# Mutating a nanobody against a mycothiol-dependent maleylpyruvate isomerase domain

The target is a Streptosporangiales protein containing a mycothiol-dependent maleylpyruvate isomerase metal-binding domain: MTIDIREAYRRTLDDFGALVHRIRPEQWENKTPCVDWDVRALVNHVVGENRWAPELLAGRNVADLGDALDGDLLGDDPLKAFDTSAVAAAQAAGDERSLTCVVHLSFGDVRGEEYITELFADALIHTWDLARAIGADERLDPELVEACAAWFARAEEGYRQAGVIGEQQPVASGTDSQTRLLASWGRRS

The starting nanobody is: QVQLVESGGGLVQAGGSLRLSCAASGISTSNYRIAWYRQDPGKQRALVARISPGGSTYYDDSVKGRFTISRDNAKNTVHLQMNSLKPEDTAVYYCNARGHGTFGHYWGQGTQVTVSS

Backbone model:
Amino acid sequence: MTIDIREAYRRTLDDFGALVHRIRPEQWENKTPCVDWDVRALVNHVVGENRWAPELLAGRNVADLGDALDGDLLGDDPLKAFDTSAVAAAQAAGDERSLTCVVHLSFGDVRGEEYITELFADALIHTWDLARAIGADERLDPELVEACAAWFARAEEGYRQAGVIGEQQPVASGTDSQTRLLASWGRRS
Amino acid sequence: QVQLVESGGGLVQAGGSLRLSCAASGISTSNYRIAWYRQDPGKQRALVARISPGGSTYYDDSVKGRFTISRDNAKNTVHLQMNSLKPEDTAVYYCNARGHGTFGHYWGQGTQVTVSS
Repeated sequence: MTIDIREAYRRTLDDFGALVHRIRPEQWENKTPCVDWDVRALVNHVVGENRWAPELLAGRNVADLGDALDGDLLGDDPLKAFDTSAVAAAQAAGDERSLTCVVHLSFGDVRGEEYITELFADALIHTWDLARAIGADERLDPELVEACAAWFARAEEGYRQAGVIGEQQPVASGTDSQTRLLASWGRRS
Repeated sequence: QVQLVESGGGLVQAGGSLRLSCAASGISTSNYRIAWYRQDPGKQRALVARISPGGSTYYDDSVKGRFTISRDNAKNTVHLQMNSLKPEDTAVYYCNARGHGTFGHYWGQGTQVTVSS
């Protein structure tokens, strides 16, 4: 099943956002599957990626922005910070020219389509991380899981050789698609 | 293959100095946020110092004024100069590199710093 990567990214941000809006005040300090991040830090990371997306899709270099988007991006209203950044990111990715533009990433230049696909995959895996951390339903949208798995099956070797992703977790034969995908990204579900 | 290799740790008396180095291969440190973390037994890693691609630095309050992070682009290496060391600075120190706009953060294997009274 083939889905427009820009739609997959937007839907994934919507799914993550729905979880963000369910975070109870006491849960912001909950640990997540990401060893370095509690819930607040995880959400701040996704907001950071959302804020970077319009800049990088516009052709800016990482060095050009320096540390402008480092630190706390959530401020006093984390929900608004997420919602605003997600709209901007989805709009930037939705521009037709964004698929073919040159994006200057830390490890080299890629086409915008590849960058948007990486953003989609990152947000999808982090949707599961957030769901786990707040005790929400951990089932990801199966169409998005399939899209990510299909892309990753083609890309996995290159990313592992470049050291971009961690070691795959072992899984039993016949394991469902979501568990296999999460294991490929170093998650034990 | 990306590798971060820490060096320069060891045993030093209180008041002394050490210079930690993080040598990178497979990435250019000028394009990454490079940080030093420390880990005390039974605790999570804590940020000590960070240098951004643009050269901005951050220091934890406990080390501000004593530690200096710097990048040597010619050698693709980031350093942590640790002056006026105290016994509470004793920990394993890890180099971390994090890119913008994609996956990928990398950790070194760590280097032990031990400060004796």

The site combines helices bearing Glu49, Trp52, Val62, Glu118 and Tyr159 with loops around Asp67, Ser106 and Val164. Initially, the binder's CDR1 rests against target Ser106, CDR2 meets Asp67 and Asp70, and CDR3 reaches in among the helices. Numbering is sequential along each chain, with no antibody scheme applied.

All structures and binding outcomes here are computed, with nothing measured. The starting nanobody is the first working design.

## 1. S56H

Against the working design, S56H likely ties on predicted binding. Ser56 in CDR2 hydrogen-bonds to target Asp67. The histidine variant cannot be placed reliably, so contacts do not explain the tie. Serine stays.

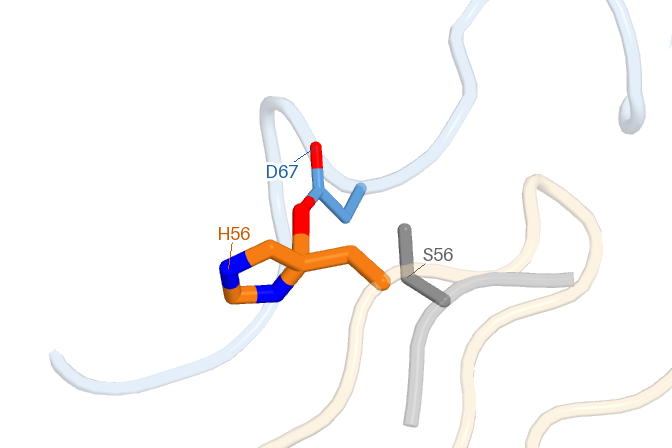
S56H beside target Asp67, with the old side chain gray, the new one orange and target residues blue. Dashes in these pictures mark polar contacts in a single prediction; some don't hold up in repeat predictions, and the text doesn't count them.

## 2. Y32H/G99A

Swapping in Y32H/G99A impairs predicted binding. Tyr32 in CDR1 lies against target Ser106, which Gly99 in CDR3 just grazes. The variant's pose is uncertain, and either the smaller ring or the added methyl could be responsible. Neither is kept.

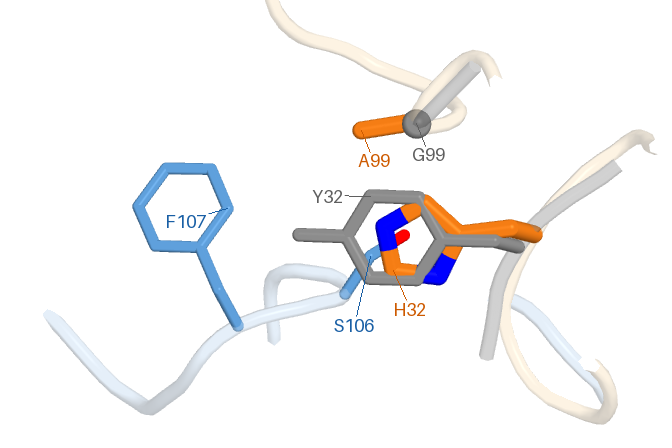
Y32H/G99A with target Ser106 and Phe107.

## 3. F103D

F103D is predicted to make a looser binder and is dropped. Phe103 in CDR3 nestles among target Trp151, Tyr159, Val164, Ile165 and Trp185, alongside Glu118 and Asp122. No dependable pose emerges, but aspartate presumably sacrifices hydrophobic contact while pushing negative charge toward those carboxylates.

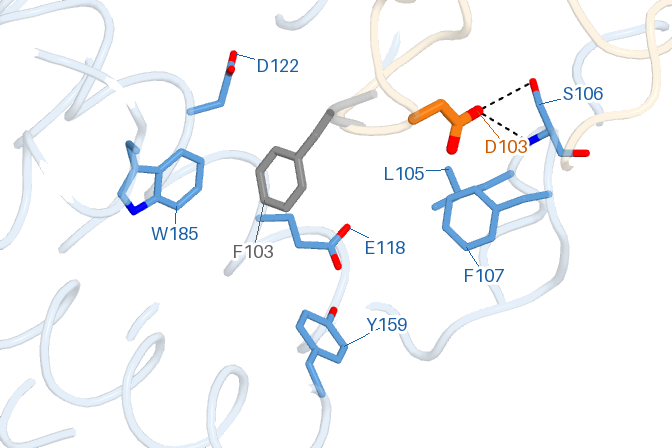
F103D with target Phe107, Glu118, Asp122, Tyr159 and Trp185.

## 4. S52G

Carrying S52G, the binder roughly matches the working design in modelled strength. Ser52 in CDR2 touches target Asp67 and hydrogen-bonds to Asp70, whereas glycine only skims them. The hydroxyl seems dispensable, though the working design keeps it.

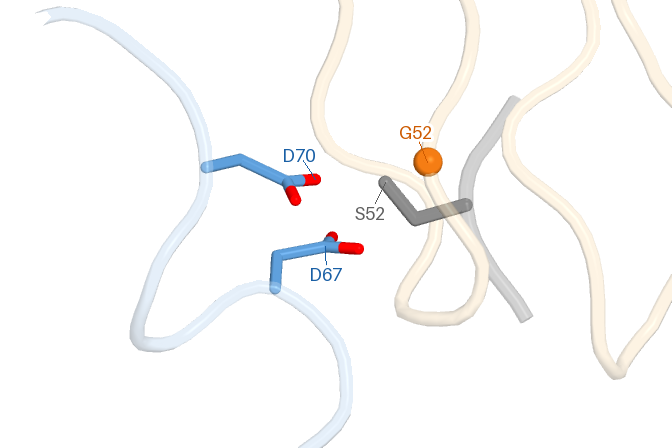
S52G with target Asp67 and Asp70.

## 5. Y106W

Y106W is predicted to be a wash. At the end of CDR3, both rings lean on target Gly163 and Val164 and hydrogen-bond to the Gly163 backbone. The indole NH apparently does the hydroxyl's job and little more, so tyrosine stays.

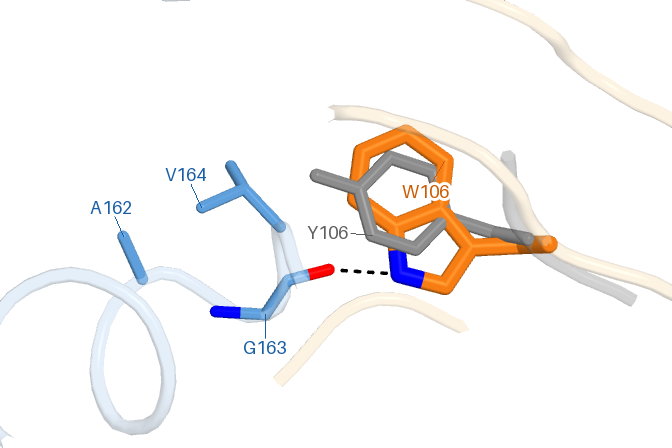
Y106W with target Ala162, Gly163 and Val164.

## 6. H100Q

With H100Q, predicted affinity improves. His100 in CDR3 hydrogen-bonds to target Trp52, contacts Val62 and binds Ser106 through its backbone. Glutamine preserves all this, adding a hydrogen bond to Glu49 and a main-chain pairing with Ser106. Its flexible amide, both donor and acceptor, probably fits these partners better.

Binder Arg98 leaves target Trp37, and binder Phe103 leaves Ile165, but this variant becomes the working design.

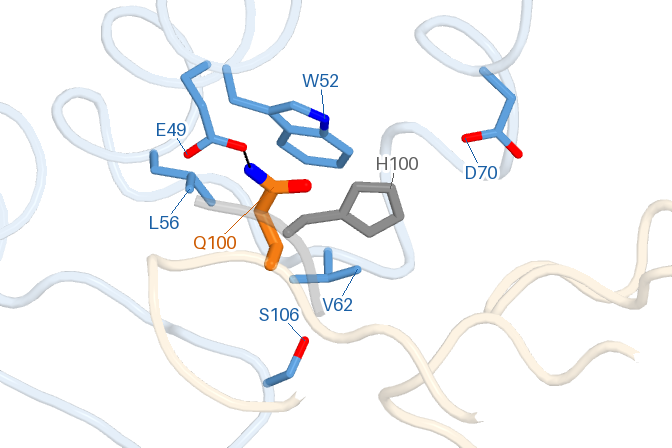
H100Q with target Glu49, Trp52, Val62 and Ser106.

## 7. G54L

G54L likely loses on predicted binding and is discarded. Gly54 in CDR2 brushes target Ala63 and Gly66. The variant's placement is unresolved; leucine may crowd that surface or strain a turn that needs glycine.

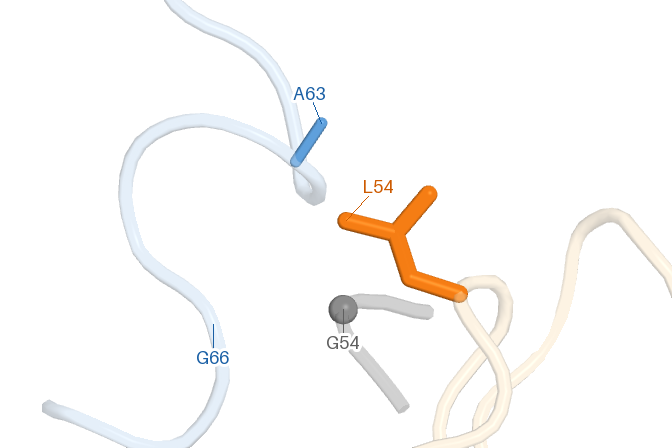
G54L with target Ala63 and Gly66.

## 8. N31G

Introducing N31G weakens modelled binding. Asn31 in CDR1 sits against target Ser106, hydrogen-bonding through both side chain and backbone. Glycine retains only the backbone bond, and binder Gln100 also loses target Glu49. The asparagine seems to steady this region and stays.

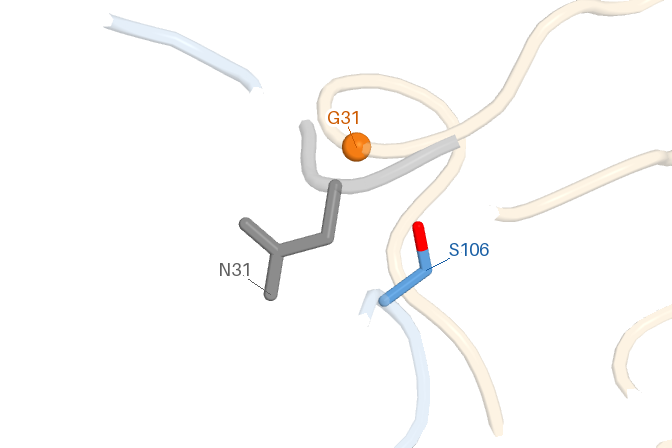
N31G with target Ser106.

## 9. R33D/G101A

R33D/G101A is predicted to bind far more loosely and is dropped. Arg33 in CDR1 forms a salt bridge with target Asp70, while Gly101 in CDR3 lies close to Glu49, Leu105 and Tyr115. Charge repulsion and crowding are both plausible, but the paired mutations and uncertain pose leave the cause open.

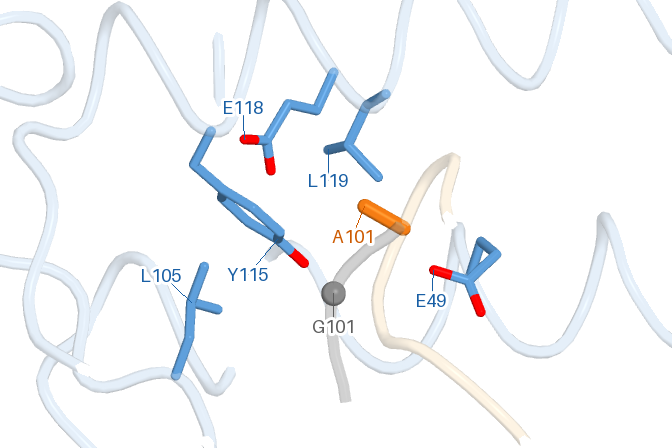
G101A with target Glu49, Leu105, Tyr115, Glu118 and Leu119.

## 10. Y58T

With Y58T, the modelled interaction is about as strong as before. Neither residue at this CDR2 position makes lasting contact with the target. Binder Gly104 and Tyr106 gain hydrogen bonds to the target backbone at Val164 and Gly163, respectively, without evident benefit. Tyrosine stays.

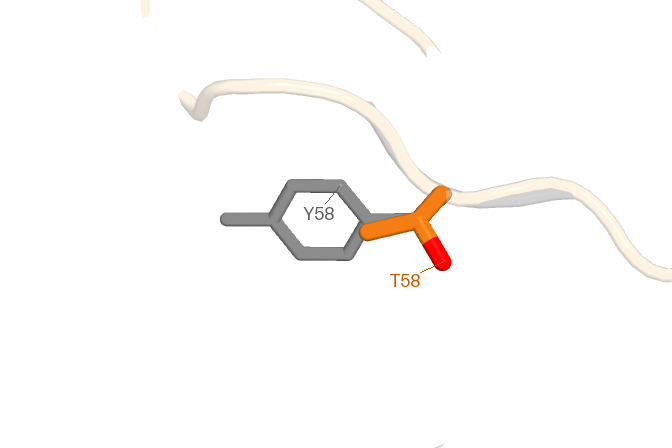
Y58T, with the old binder laid onto the new pose and no target residue close enough to draw.

## 11. S52R

S52R is a predicted setback and is not kept. Arginine replaces the serine's hydrogen bond to target Asp70 with a salt bridge, but gives up contact with Asp67. Since glycine is tolerated here, bulk may be the problem, or competition with binder Arg33 for the same carboxylate.

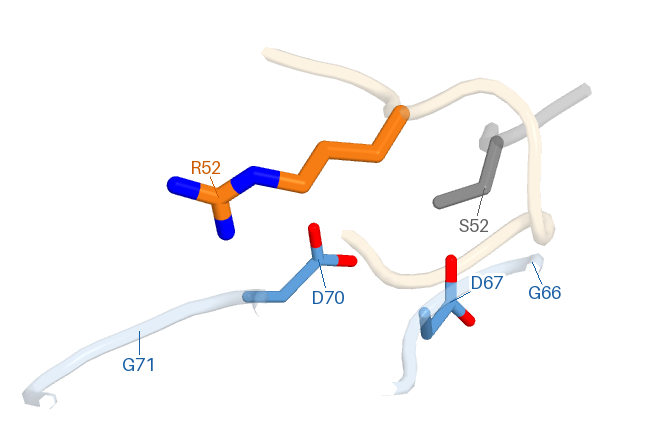
S52R with target Gly66, Asp67, Asp70 and Gly71.

## 12. R33S/F103K

Predicted affinity falls steeply with R33S/F103K, and neither mutation is kept. The pair removes the salt bridge to target Asp70 and the ring lying against Glu118, Tyr159 and Val164. Lysine might seem suited to Glu118, but no reliable pose supports that pairing, and the loss cannot be apportioned.

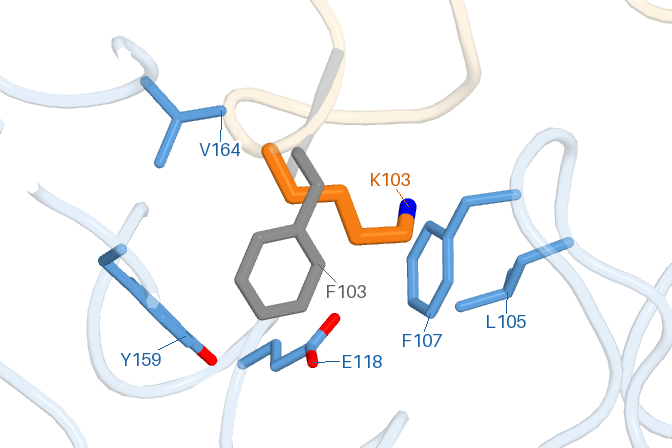
F103K, with the variant laid onto the earlier design's pose, near target Leu105, Phe107, Glu118, Tyr159 and Val164.

## 13. G99V

G99V loses heavily on predicted binding and is discarded. Gly99 makes only glancing contact with target Ser106, and the variant has no clear placement. CDR3 probably needs glycine's small size or backbone freedom here, consistent with the earlier alanine-containing variant.

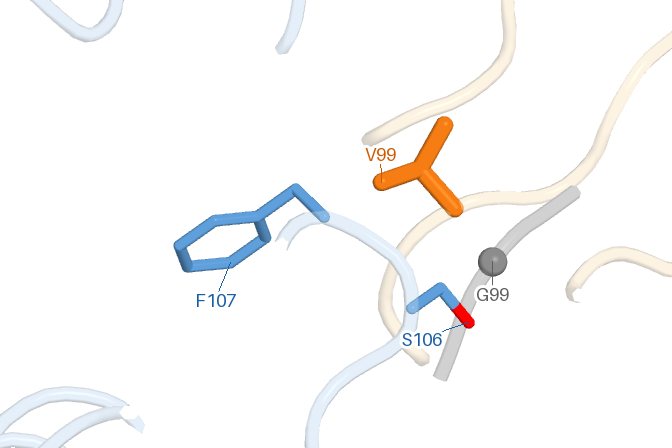
G99V, with the variant laid onto the earlier design's pose, near target Ser106 and Phe107.

## 14. S52G/P53I

Swapping in S52G/P53I greatly boosts predicted binding, making this the working design. Glycine again gives up the hydrogen bond to target Asp70. Pro53 rests on target Val62 and Ala63, whereas isoleucine lies against Gly66. The backbones of binder Ile53, Gly54 and Gly55 now hydrogen-bond to target Asp67, and framework Tyr37 reaches target Asp36.

Replacing proline frees a backbone NH and plausibly lets CDR2 cradle the carboxylate. S52G alone tied in the starting design, which points toward P53I, but isoleucine is never tried alone and may need the neighbouring glycine.

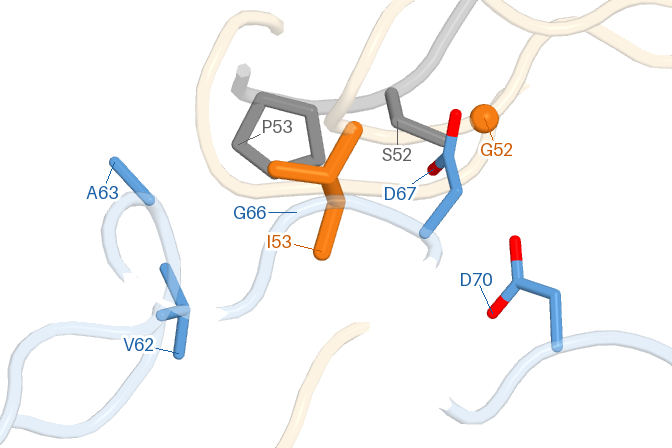
S52G/P53I with target Val62, Ala63, Gly66, Asp67 and Asp70.

## 15. Y32R

Y32R is expected to make a much looser binder, so tyrosine stays. Its ring lies against target Ser106, and the arginine variant cannot be positioned with confidence. A long, charged chain is presumably a poor substitute for that broad, neutral face.

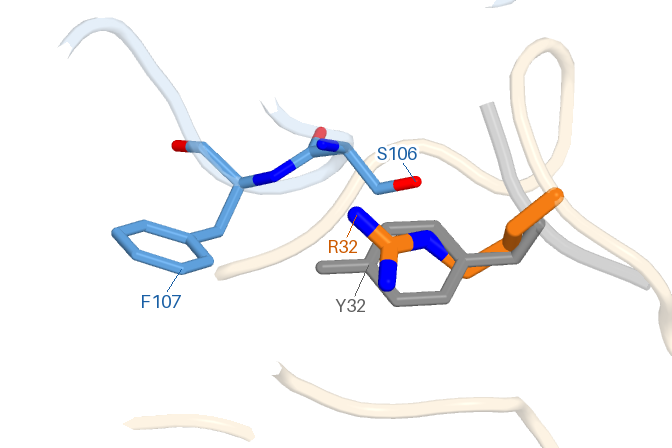
Y32R, with the variant laid onto the earlier design's pose, near target Ser106 and Phe107.

## 16. Y32K/R33L

Carrying Y32K/R33L, the binder forms a far weaker predicted interaction, and both mutations are dropped. CDR1 loses its ring against target Ser106 and its charged partner for Asp70. The pose is indeterminate, and either loss could account for the result.

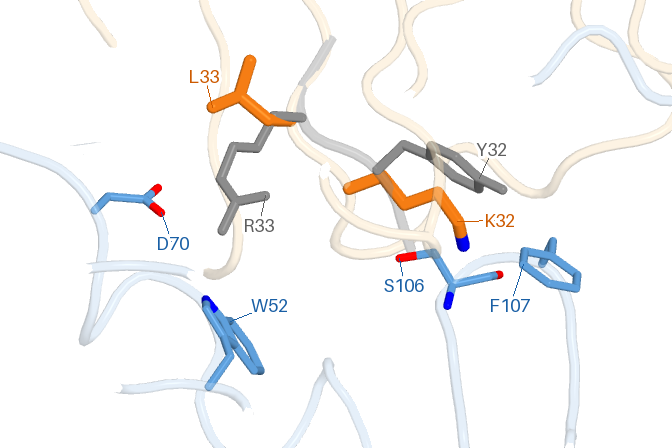
Y32K/R33L, with the variant laid onto the earlier design's pose, near target Trp52, Asp70, Ser106 and Phe107.

## 17. S56H

In the altered CDR2, S56H is again a predicted wash. Histidine keeps the backbone hydrogen bond and contact with target Asp67 but loses the side-chain bond. Binder Tyr37 slips from target Asp36, and binder Tyr106 from Gly163 and Val164. The main chain seems to matter more than these contacts. Serine stays.

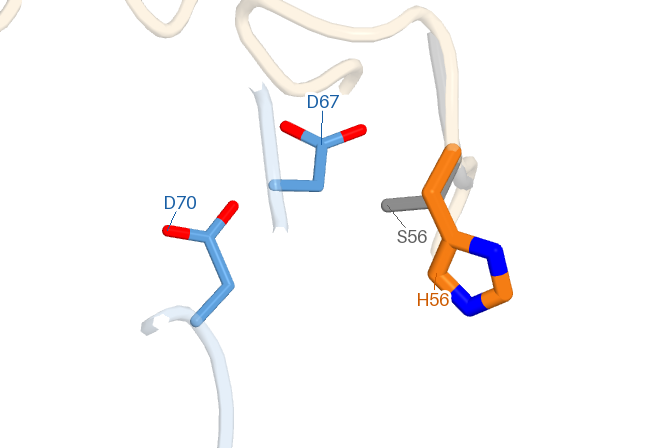
S56H with target Asp67 and Asp70.

## 18. T102R

T102R raises predicted affinity and is kept. Thr102 in CDR3 hardly reaches target Glu118. Arginine stretches along Phe107 and Tyr159, forms salt bridges with Glu114 and Glu118, and binds Glu118 through its backbone too. A long chain with a positive tip seems well matched to aromatics flanked by acids, outweighing lost contacts such as binder Phe103 with target Trp151.

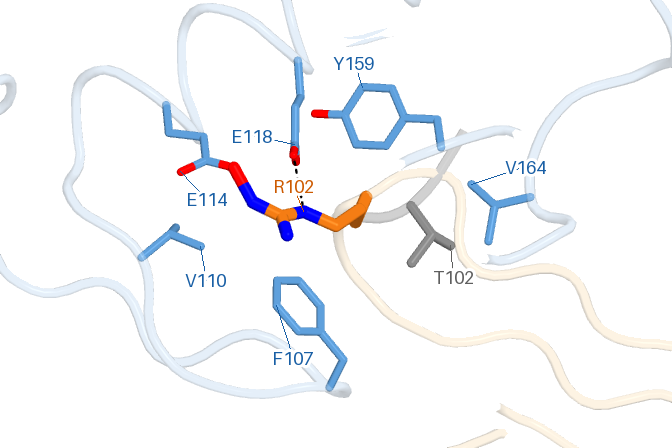
T102R with target Phe107, Glu114, Glu118 and Tyr159.

## What this target wants from a binder

The best design carries S52G/P53I/H100Q/T102R and is predicted to bind far better than the start, with a confidently modelled interface: QVQLVESGGGLVQAGGSLRLSCAASGISTSNYRIAWYRQDPGKQRALVARIGIGGSTYYDDSVKGRFTISRDNAKNTVHLQMNSLKPEDTAVYYCNARGQGRFGHYWGQGTQVTVSS

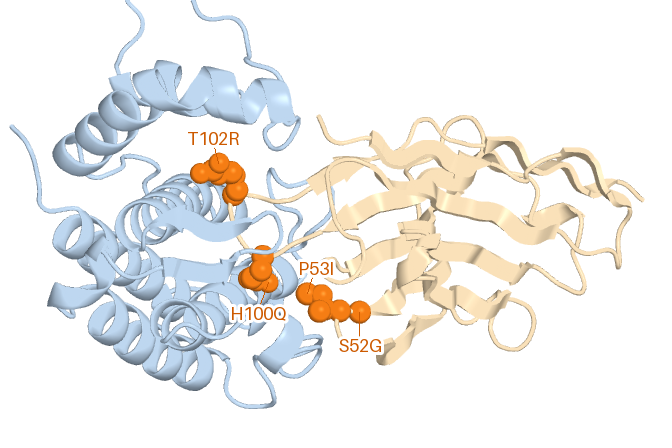
The final complex, with the target pale blue, the binder pale orange and side chains that differ from the start as orange spheres.

In CDR3, the predictions favor an amide at binder position 100 for target Glu49 and Trp52, arginine at 102 for Glu114 and Glu118, and phenylalanine at 103 in the largely hydrophobic pocket. In CDR2, they favor Gly52 with Ile53, in a loop that offers its backbone to target Asp67. In CDR1, they favor Asn31 and Tyr32 against target Ser106, and probably Arg33 opposite Asp70, although that arginine is never mutated alone.

The substitutions tried at binder positions 56, 58 and 106 make little predicted difference. The models argue against bulk at Gly54, Gly99 and possibly Gly101, and against charge replacing the rings at 32 and 103. Even on this acidic surface, positive charge needs the right position: arginine is favored at 102 but disfavored at 32 and 52.